Designing a minibinder against proteic killer suppression protein

The target is proteic killer suppression protein from Actinomycetes, or possibly one domain of it. The site spans the face of its strands and the neighbouring loops, and the binder is a helical protein of 66 residues.

Target sequence: MHVEYDSNDLERLCTDEKEMKRERSDLVKKLPLRIKALEEAQSVSHLKEHDPLGHWHQLTGDWEGHWAGSVSKNHRIIIRPEGVARDALGEAVFVTVVEAGYDYH

Starting binder: DKEIIKEFNALIAELIEKSKHKNPKYKKLMRKYVKKFSRAIERGGDLEEVFEEFKKEAEELDKENN

Folding the sequences together gives this model.
Amino acid sequence: MHVEYDSNDLERLCTDEKEMKRERSDLVKKLPLRIKALEEAQSVSHLKEHDPLGHWHQLTGDWEGHWAGSVSKNHRIIIRPEGVARDALGEAVFVTVVEAGYDYH
Amino acid sequence: DKEIIKEFNALIAELIEKSKHKNPKYKKLMRKYVKKFSRAIERGGDLEEVFEEFKKEAEELDKENN
Repeated sequence: MHVEYDSNDLERLCTDEKEMKRERSDLVKKLPLRIKALEEAQSVSHLKEHDPLGHWHQLTGDWEGHWAGSVSKNHRIIIRPEGVARDALGEAVFVTVVEAGYDYH
Repeated sequence: DKEIIKEFNALIAELIEKSKHKNPKYKKLMRKYVKKFSRAIERGGDLEEVFEEFKKEAEELDKENN
């Protein structure tokens, strides 16, 4: 898929290994795997089978319209599927990363 | 409106392939129209008009690359 980022800082965190190691060393093992899966998957609906260890799932409530994947036991990457209706988020081929180390706690 | 949304995303997928080793303007074009189209979906805008604009600019960009 085509992957965009909500900010330049978020893009650097997700795509620059030196920046990731400096800012969020706790994510260096898994965050690159989630980003690679986003780039390789044909659409959002393919993420679950393409990257089963990512535990990709649709969010509800305050995060309605978003999907999440795992970057650690306690942290998620959050994406916004773009150009699609809310009942068809899985059909998106263009996504925006909005968070890359979101803590559920 | 489901048909237009499907056609829009098919064109996005086509431009993704063209953007891999080509003119950076393909990425800029995709960003522009994904934003316009998403707003039209959310706000009840004219999806056909946005998609026709997108197709026209994509065709013009293809000509520029030849």

Every structure and every effect on binding described here is computed, not measured.

At the start, binder helix 1 lays I12 and I16 against a patch formed by target H2, V93 and F94. On helix 2, K27 and M30 meet target H2, R31 forms a salt bridge with target E4, and V34 rests on target E82 and F94. Binder F37 and I41 cover the target loop at G83 and V84, while binder N9 and S38 hydrogen-bond to the G83 backbone.

1. If the binder is given R31K, I41L and E57A, it is predicted to bind worse. K31 keeps the salt bridge to target E4 and adds contact with F94, L41 covers the same loop residues as isoleucine, and position 57 on helix 3 has no lasting target contact. The contacts do not explain the decline.

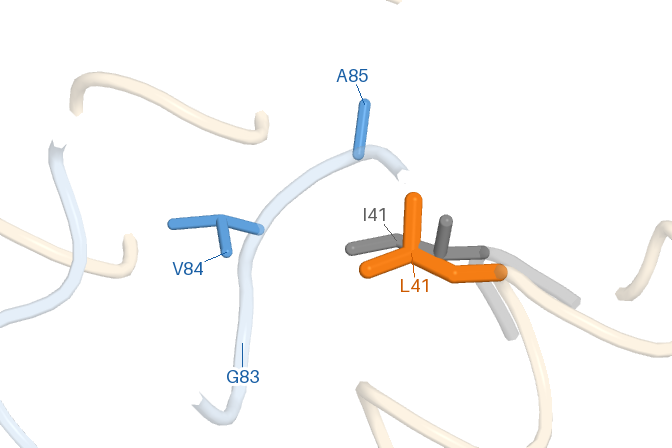
Binder edit I41L beside target G83, V84 and A85, with the old side chain gray, the new one orange and target residues blue. Only one of the repeated predictions is pictured each time, with dashes for its possible hydrogen bonds; some don't hold up in repeat predictions, and the text doesn't count them.

2. I5E with F37I: a predicted impairment. Binder I5 only grazes the target loop, whereas E5 hydrogen-bonds to the backbone of target A85. The smaller I37 still meets target G83. Helix 1 gains contacts elsewhere, but I12 leaves target F94 and I16 leaves target V93, and this lost hydrophobic packing may outweigh the gains.

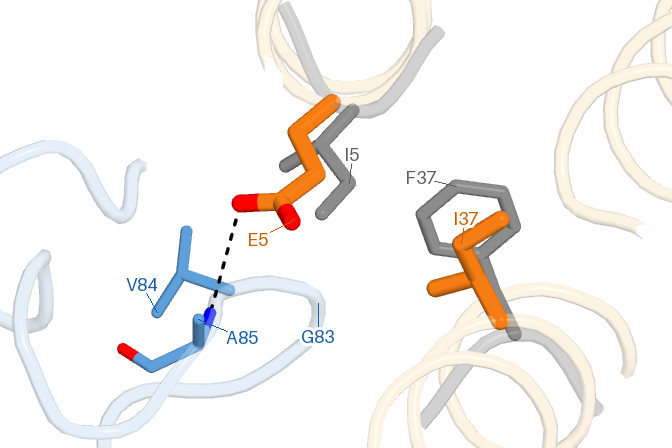
Binder edits I5E and F37I near target G83, V84 and A85.

3. The expected effect of N9E, K27S and S38N is that binding gets much weaker. The candidate cannot be placed reliably on the target, so its contacts are unknown. It replaces both side chains that hydrogen-bond to target G83 and shortens one that meets target H2; any of these could matter.

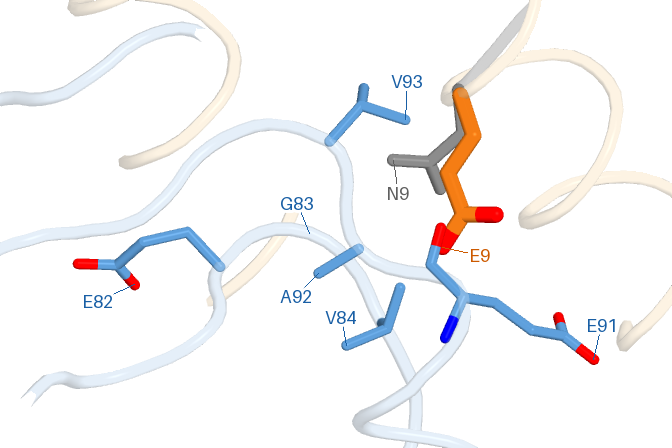
Binder edit N9E, overlaid on the earlier design's pose, with target E82 to V84 and E91 to V93.

4. Relative to the best design so far, I16M, V34T and F37Q make a much poorer predicted binder. Again no dependable bound arrangement emerges. Binder I16 normally lies on target H2 and V93, V34 on E82 and F94, and F37 on G83. Making the latter two polar plausibly undermines the packing, though the methionine may contribute.

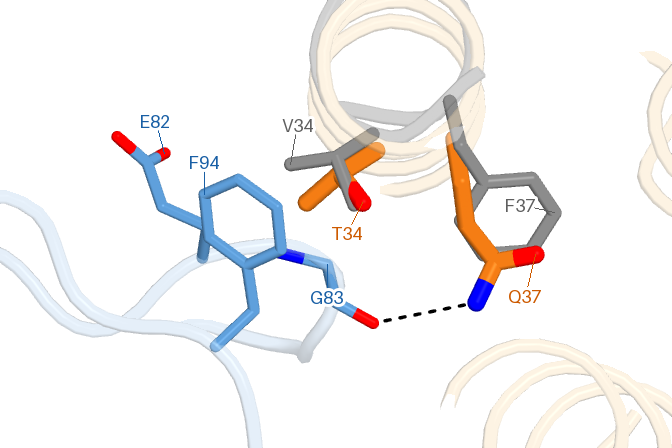
Binder edits V34T and F37Q with target E82, G83 and F94.

5. Consider S38T, which is predicted to leave binding alone. Threonine keeps a hydroxyl and the hydrogen bond to the target G83 backbone, and its extra methyl group seems to be tolerated. The starting binder remains the best design so far.

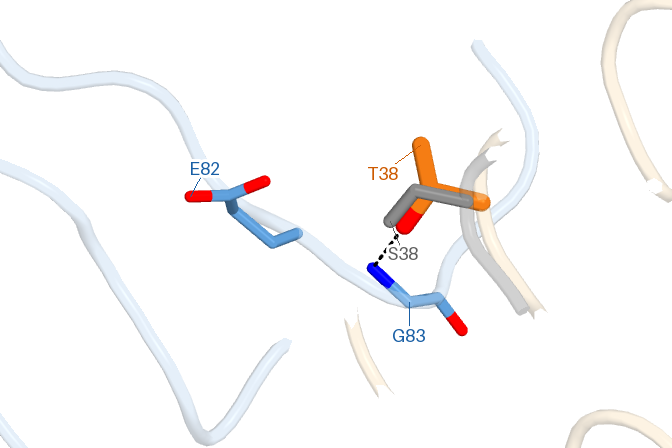
Binder edit S38T beside target E82 and G83.

6. Given R31I, the binder is expected to bind the target better. Isoleucine gives up the salt bridge with target E4 but still lies against that residue, and now against F94 too. A compact hydrophobic side chain probably suits this aromatic neighbour, and binder K27 takes over the pairing with E4. The edit is carried forward.

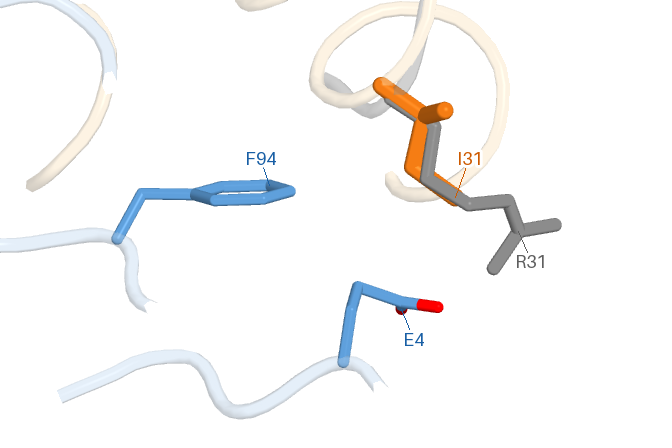
Binder edit R31I beside target E4 and F94.

7. K27Y: a large predicted impairment. The lysine lies on target H2 and pairs with E4. Tyrosine touches both and hydrogen-bonds to E4, but carries no charge. With binder R31 already gone, a neutral hydrogen bond appears to be a poor substitute for the remaining salt bridge to E4.

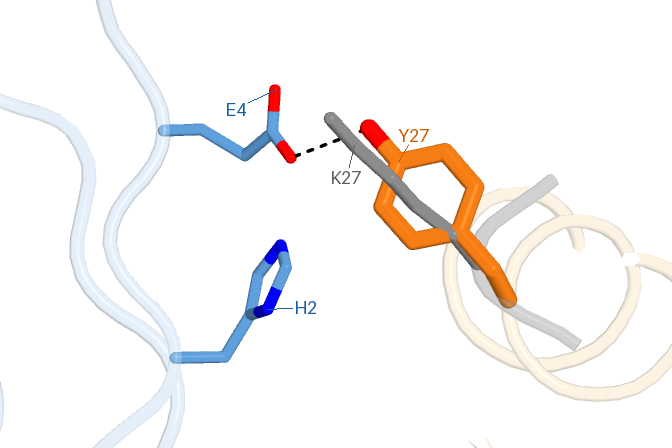
Binder edit K27Y beside target H2 and E4.

8. The computed effect of K27R with S38T is that binding gets stronger. R27 keeps the contact with target H2 and the salt bridge to E4, and T38 keeps the bond to target G83. Since S38T alone is neutral in candidate 5, arginine is the likelier cause, perhaps because its broad charged group meets E4 more favorably. Both edits are kept.

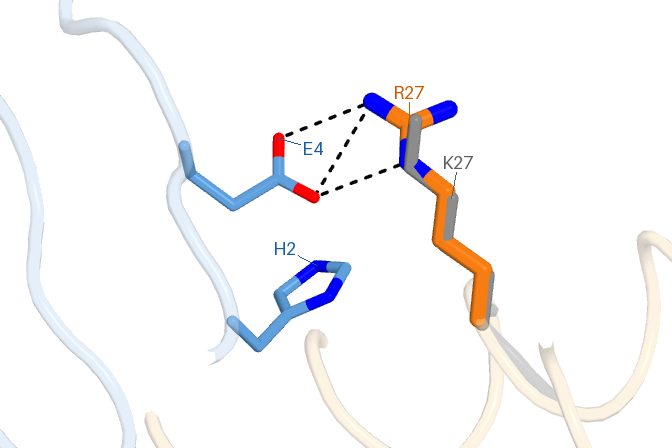
Binder edit K27R beside target H2 and E4.

9. Relative to the best design so far, K28T makes an equivalent binder by prediction. Neither lysine nor threonine at this helix 2 position holds a contact with the target, which fits the lack of effect. K28 stays.

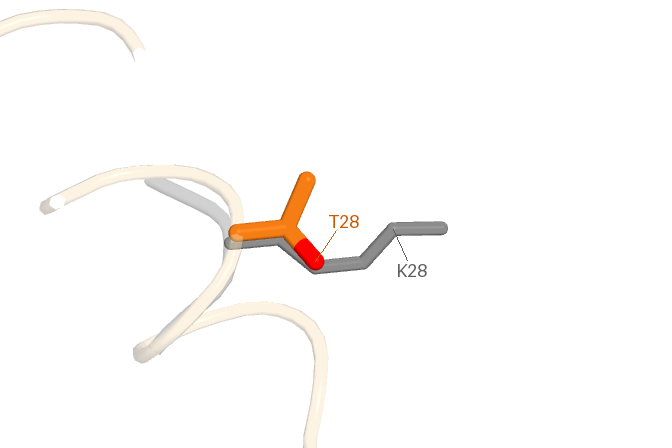
Binder edit K28T, with no target residue near enough to draw.

10. Consider I12L, A13I and I41E, which are predicted to worsen binding greatly. Position 12 shifts from target V93 to F94, and I13 settles on V93, which alanine only brushes. E41 makes glancing contact where isoleucine covers target V84 and A85. Binder I5 and F8 gain loop contacts, but both hydrogen bonds to target G83 disappear and binder I31 leaves F94. A charge beside nonpolar loop residues is one possible cause.

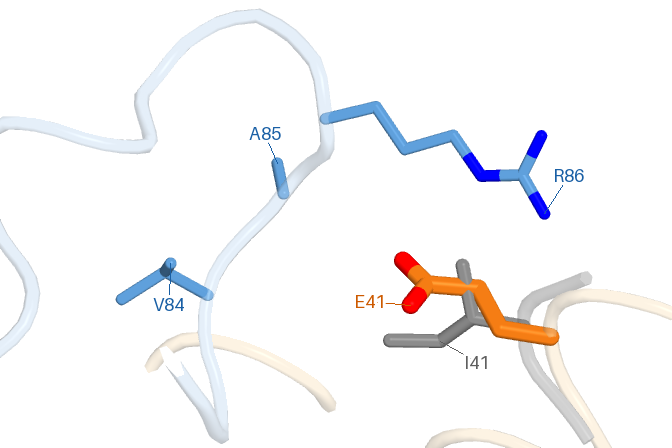
Binder edit I41E near target V84, A85 and R86, with the old binder overlaid on the new pose.

11. If the binder is given A13L, R27D and I31N, it is expected to bind far worse. L13 gains target V93 as binder I16 loses it. D27 still touches target H2 and N31 still touches F94, but neither engages E4. Putting an acid near that glutamate is probably costly, and new contacts from binder K35, including a salt bridge to target E82, do not rescue the candidate.

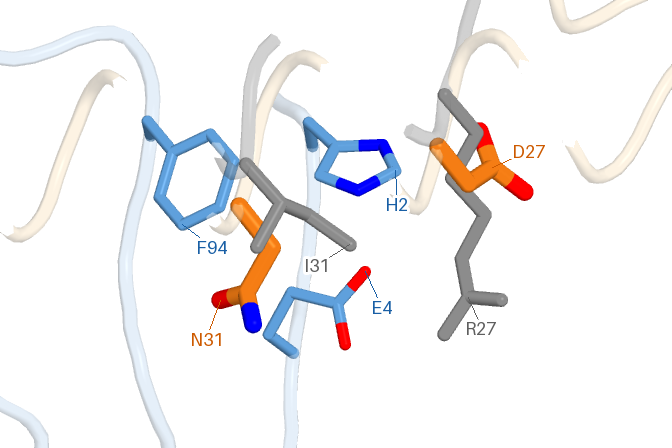
Binder edits I31N and R27D with target H2, E4 and F94.

12. A13M, F37Q and I41W together: a modelled impairment. M13 rests on target V93, which binder I16 again loses, while Q37 and W41 keep their predecessors' loop partners. Binder N9 moves its backbone hydrogen bond from target G83 to E91. The larger side chains may seat the binder differently, but no single edit can be blamed.

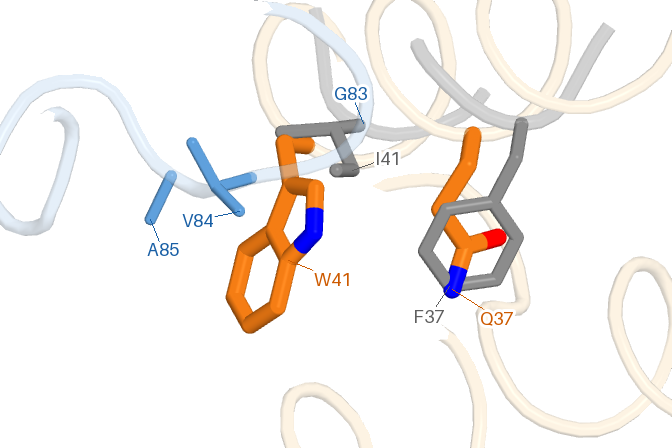
Binder edits I41W and F37Q with target G83, V84 and A85.

13. The predicted effect of T38H is that binding gets weaker. Histidine retains the bond to target G83 and adds contact with E82. Binder K35 now pairs with E82 but also approaches the positively charged target R80. That repulsion, or the bulk of the ring, may outweigh the added contacts.

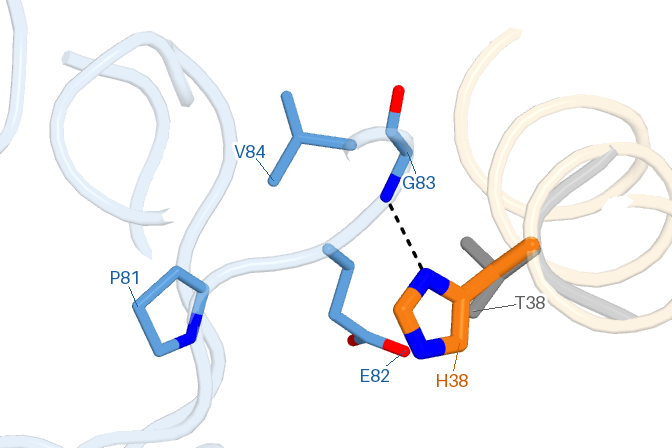
Binder edit T38H beside target P81, E82, G83 and V84.

14. Against the best design so far, R27Y and I31R make a far poorer predicted binder. Y27 keeps only the contact with target H2, while R31 takes on the salt bridge to E4 without isoleucine's packing against E4 and F94. A bridge alone is apparently not enough: the better arrangement has the charge at 27 and the hydrophobic group at 31.

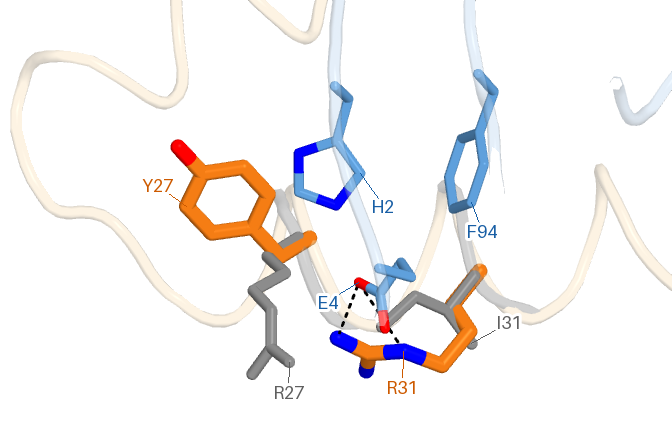
Binder edits I31R and R27Y with target H2, E4 and F94.

15. Consider I5F, V34I and F37Y, which are computed to worsen binding sharply. F5 sits more fully on target V84 and A85, and I34 and Y37 keep the old partners. However, binder N9 switches from target G83 to E91, T38 loses its bond to G83, and I31 leaves target F94. All the edits add bulk, which may crowd the binder out of position.

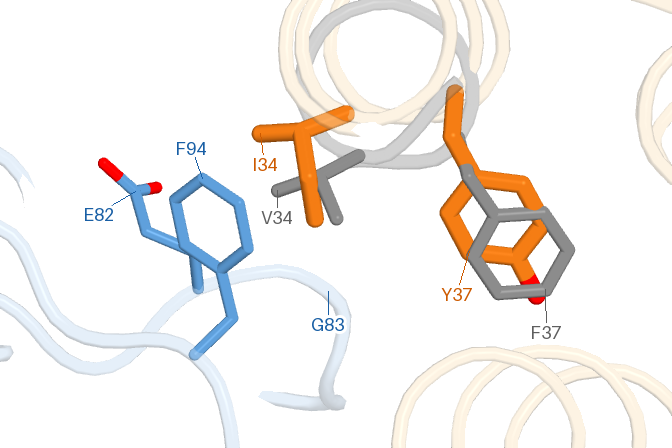
Binder edits V34I and F37Y with target E82, G83 and F94.

16. Given I12L, E49K and N66S, the binder is predicted to bind better. L12 reaches both target V93 and F94, where isoleucine in the best design so far meets only V93. Position 49 on helix 3 and position 66 at the chain's end make no sustained target contact. Fuller hydrophobic coverage is a plausible explanation, though the leucine is not tested alone. All three edits are carried forward.

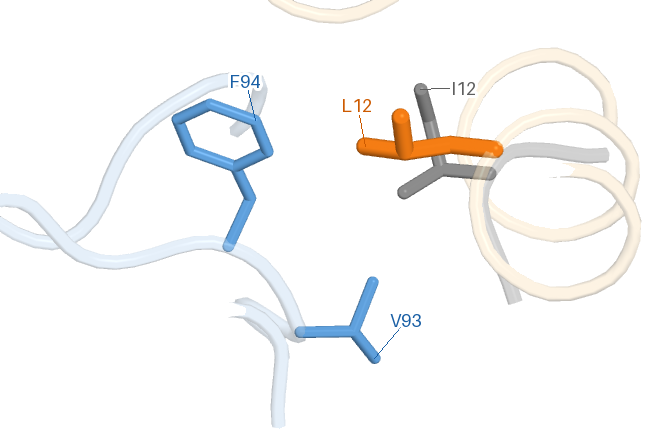
Binder edit I12L beside target V93 and F94.

17. T38H with I41Y: a predicted wash. H38 rests against target R80 instead of bonding to G83. Y41 shifts from target V84 and A85 to A85 and R86, hydrogen-bonding to the R86 backbone. Binder I5 and F8 gain loop contacts, while N9 loses target G83 and L12 loses V93. Gains and losses seem to cancel, and neither edit is kept.

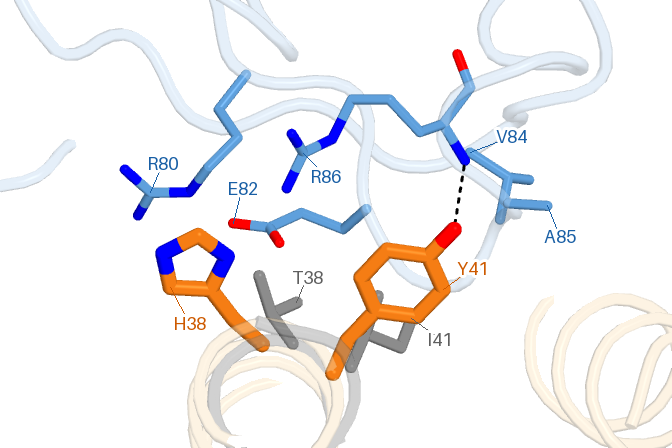
Binder edits I41Y and T38H with target R80, E82 and V84 to R86, the old binder overlaid on the new pose.

18. The expected effect of L12V, I16T and F37Y is that binding gets weaker. The shorter V12 still meets target V93 and F94, T16 keeps H2 but loses V93, and Y37 stays over G83. Binder N9 turns from target G83 toward E91 and V93, which may loosen the hold on the loop.

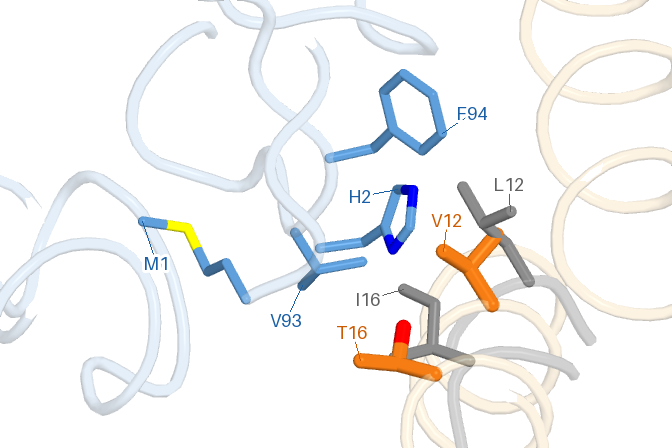
Binder edits L12V and I16T with target M1, H2, V93 and F94.

19. Relative to the best design so far, I16T alone makes an equivalent predicted binder and is not kept. Threonine retains target H2 and loses V93, which binder N9 now touches while keeping its bond to G83. This suggests that the decline in candidate 18 comes from L12V, F37Y or the combination of edits.

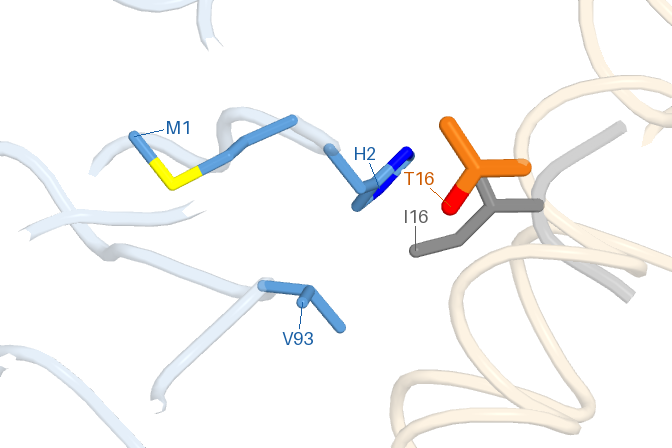
Binder edit I16T beside target M1, H2 and V93.

The best design overall is candidate 16, carrying I12L, K27R, R31I, S38T, E49K and N66S. It is predicted to bind far better than the start, with a confidently modelled interface that also includes a salt bridge from binder E42 to target R86.

Final binder: DKEIIKEFNALLAELIEKSKHKNPKYRKLMIKYVKKFTRAIERGGDLEKVFEEFKKEAEELDKENS

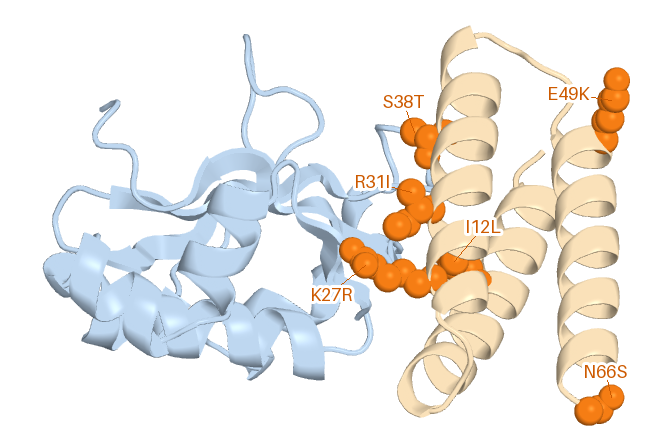
The final complex, with the target pale blue, the binder pale orange and side chains that differ from the start as orange spheres.

On the target's strands, the predictions favor a positive side chain at binder position 27, preferably arginine, to pair with target E4, and isoleucine at 31 against E4 and F94. Nonpolar binder L12, M30 and V34 complete the cover over target H2, V93 and F94, while position 16 accepts isoleucine or threonine. At the target loop, they favor binder N9 and a small hydroxyl side chain at 38 to hydrogen-bond to the G83 backbone, with F37 and I41 packed alongside.

The predictions disfavor removing the positive charge at 27 or moving it to 31. Candidates that enlarge binder A13 or replace F37 all fare worse, although those edits never appear alone. Added bulk near the loop also calls for caution: candidates that lose the hydrogen bond from binder N9 to target G83 at best break even, whatever contacts they gain.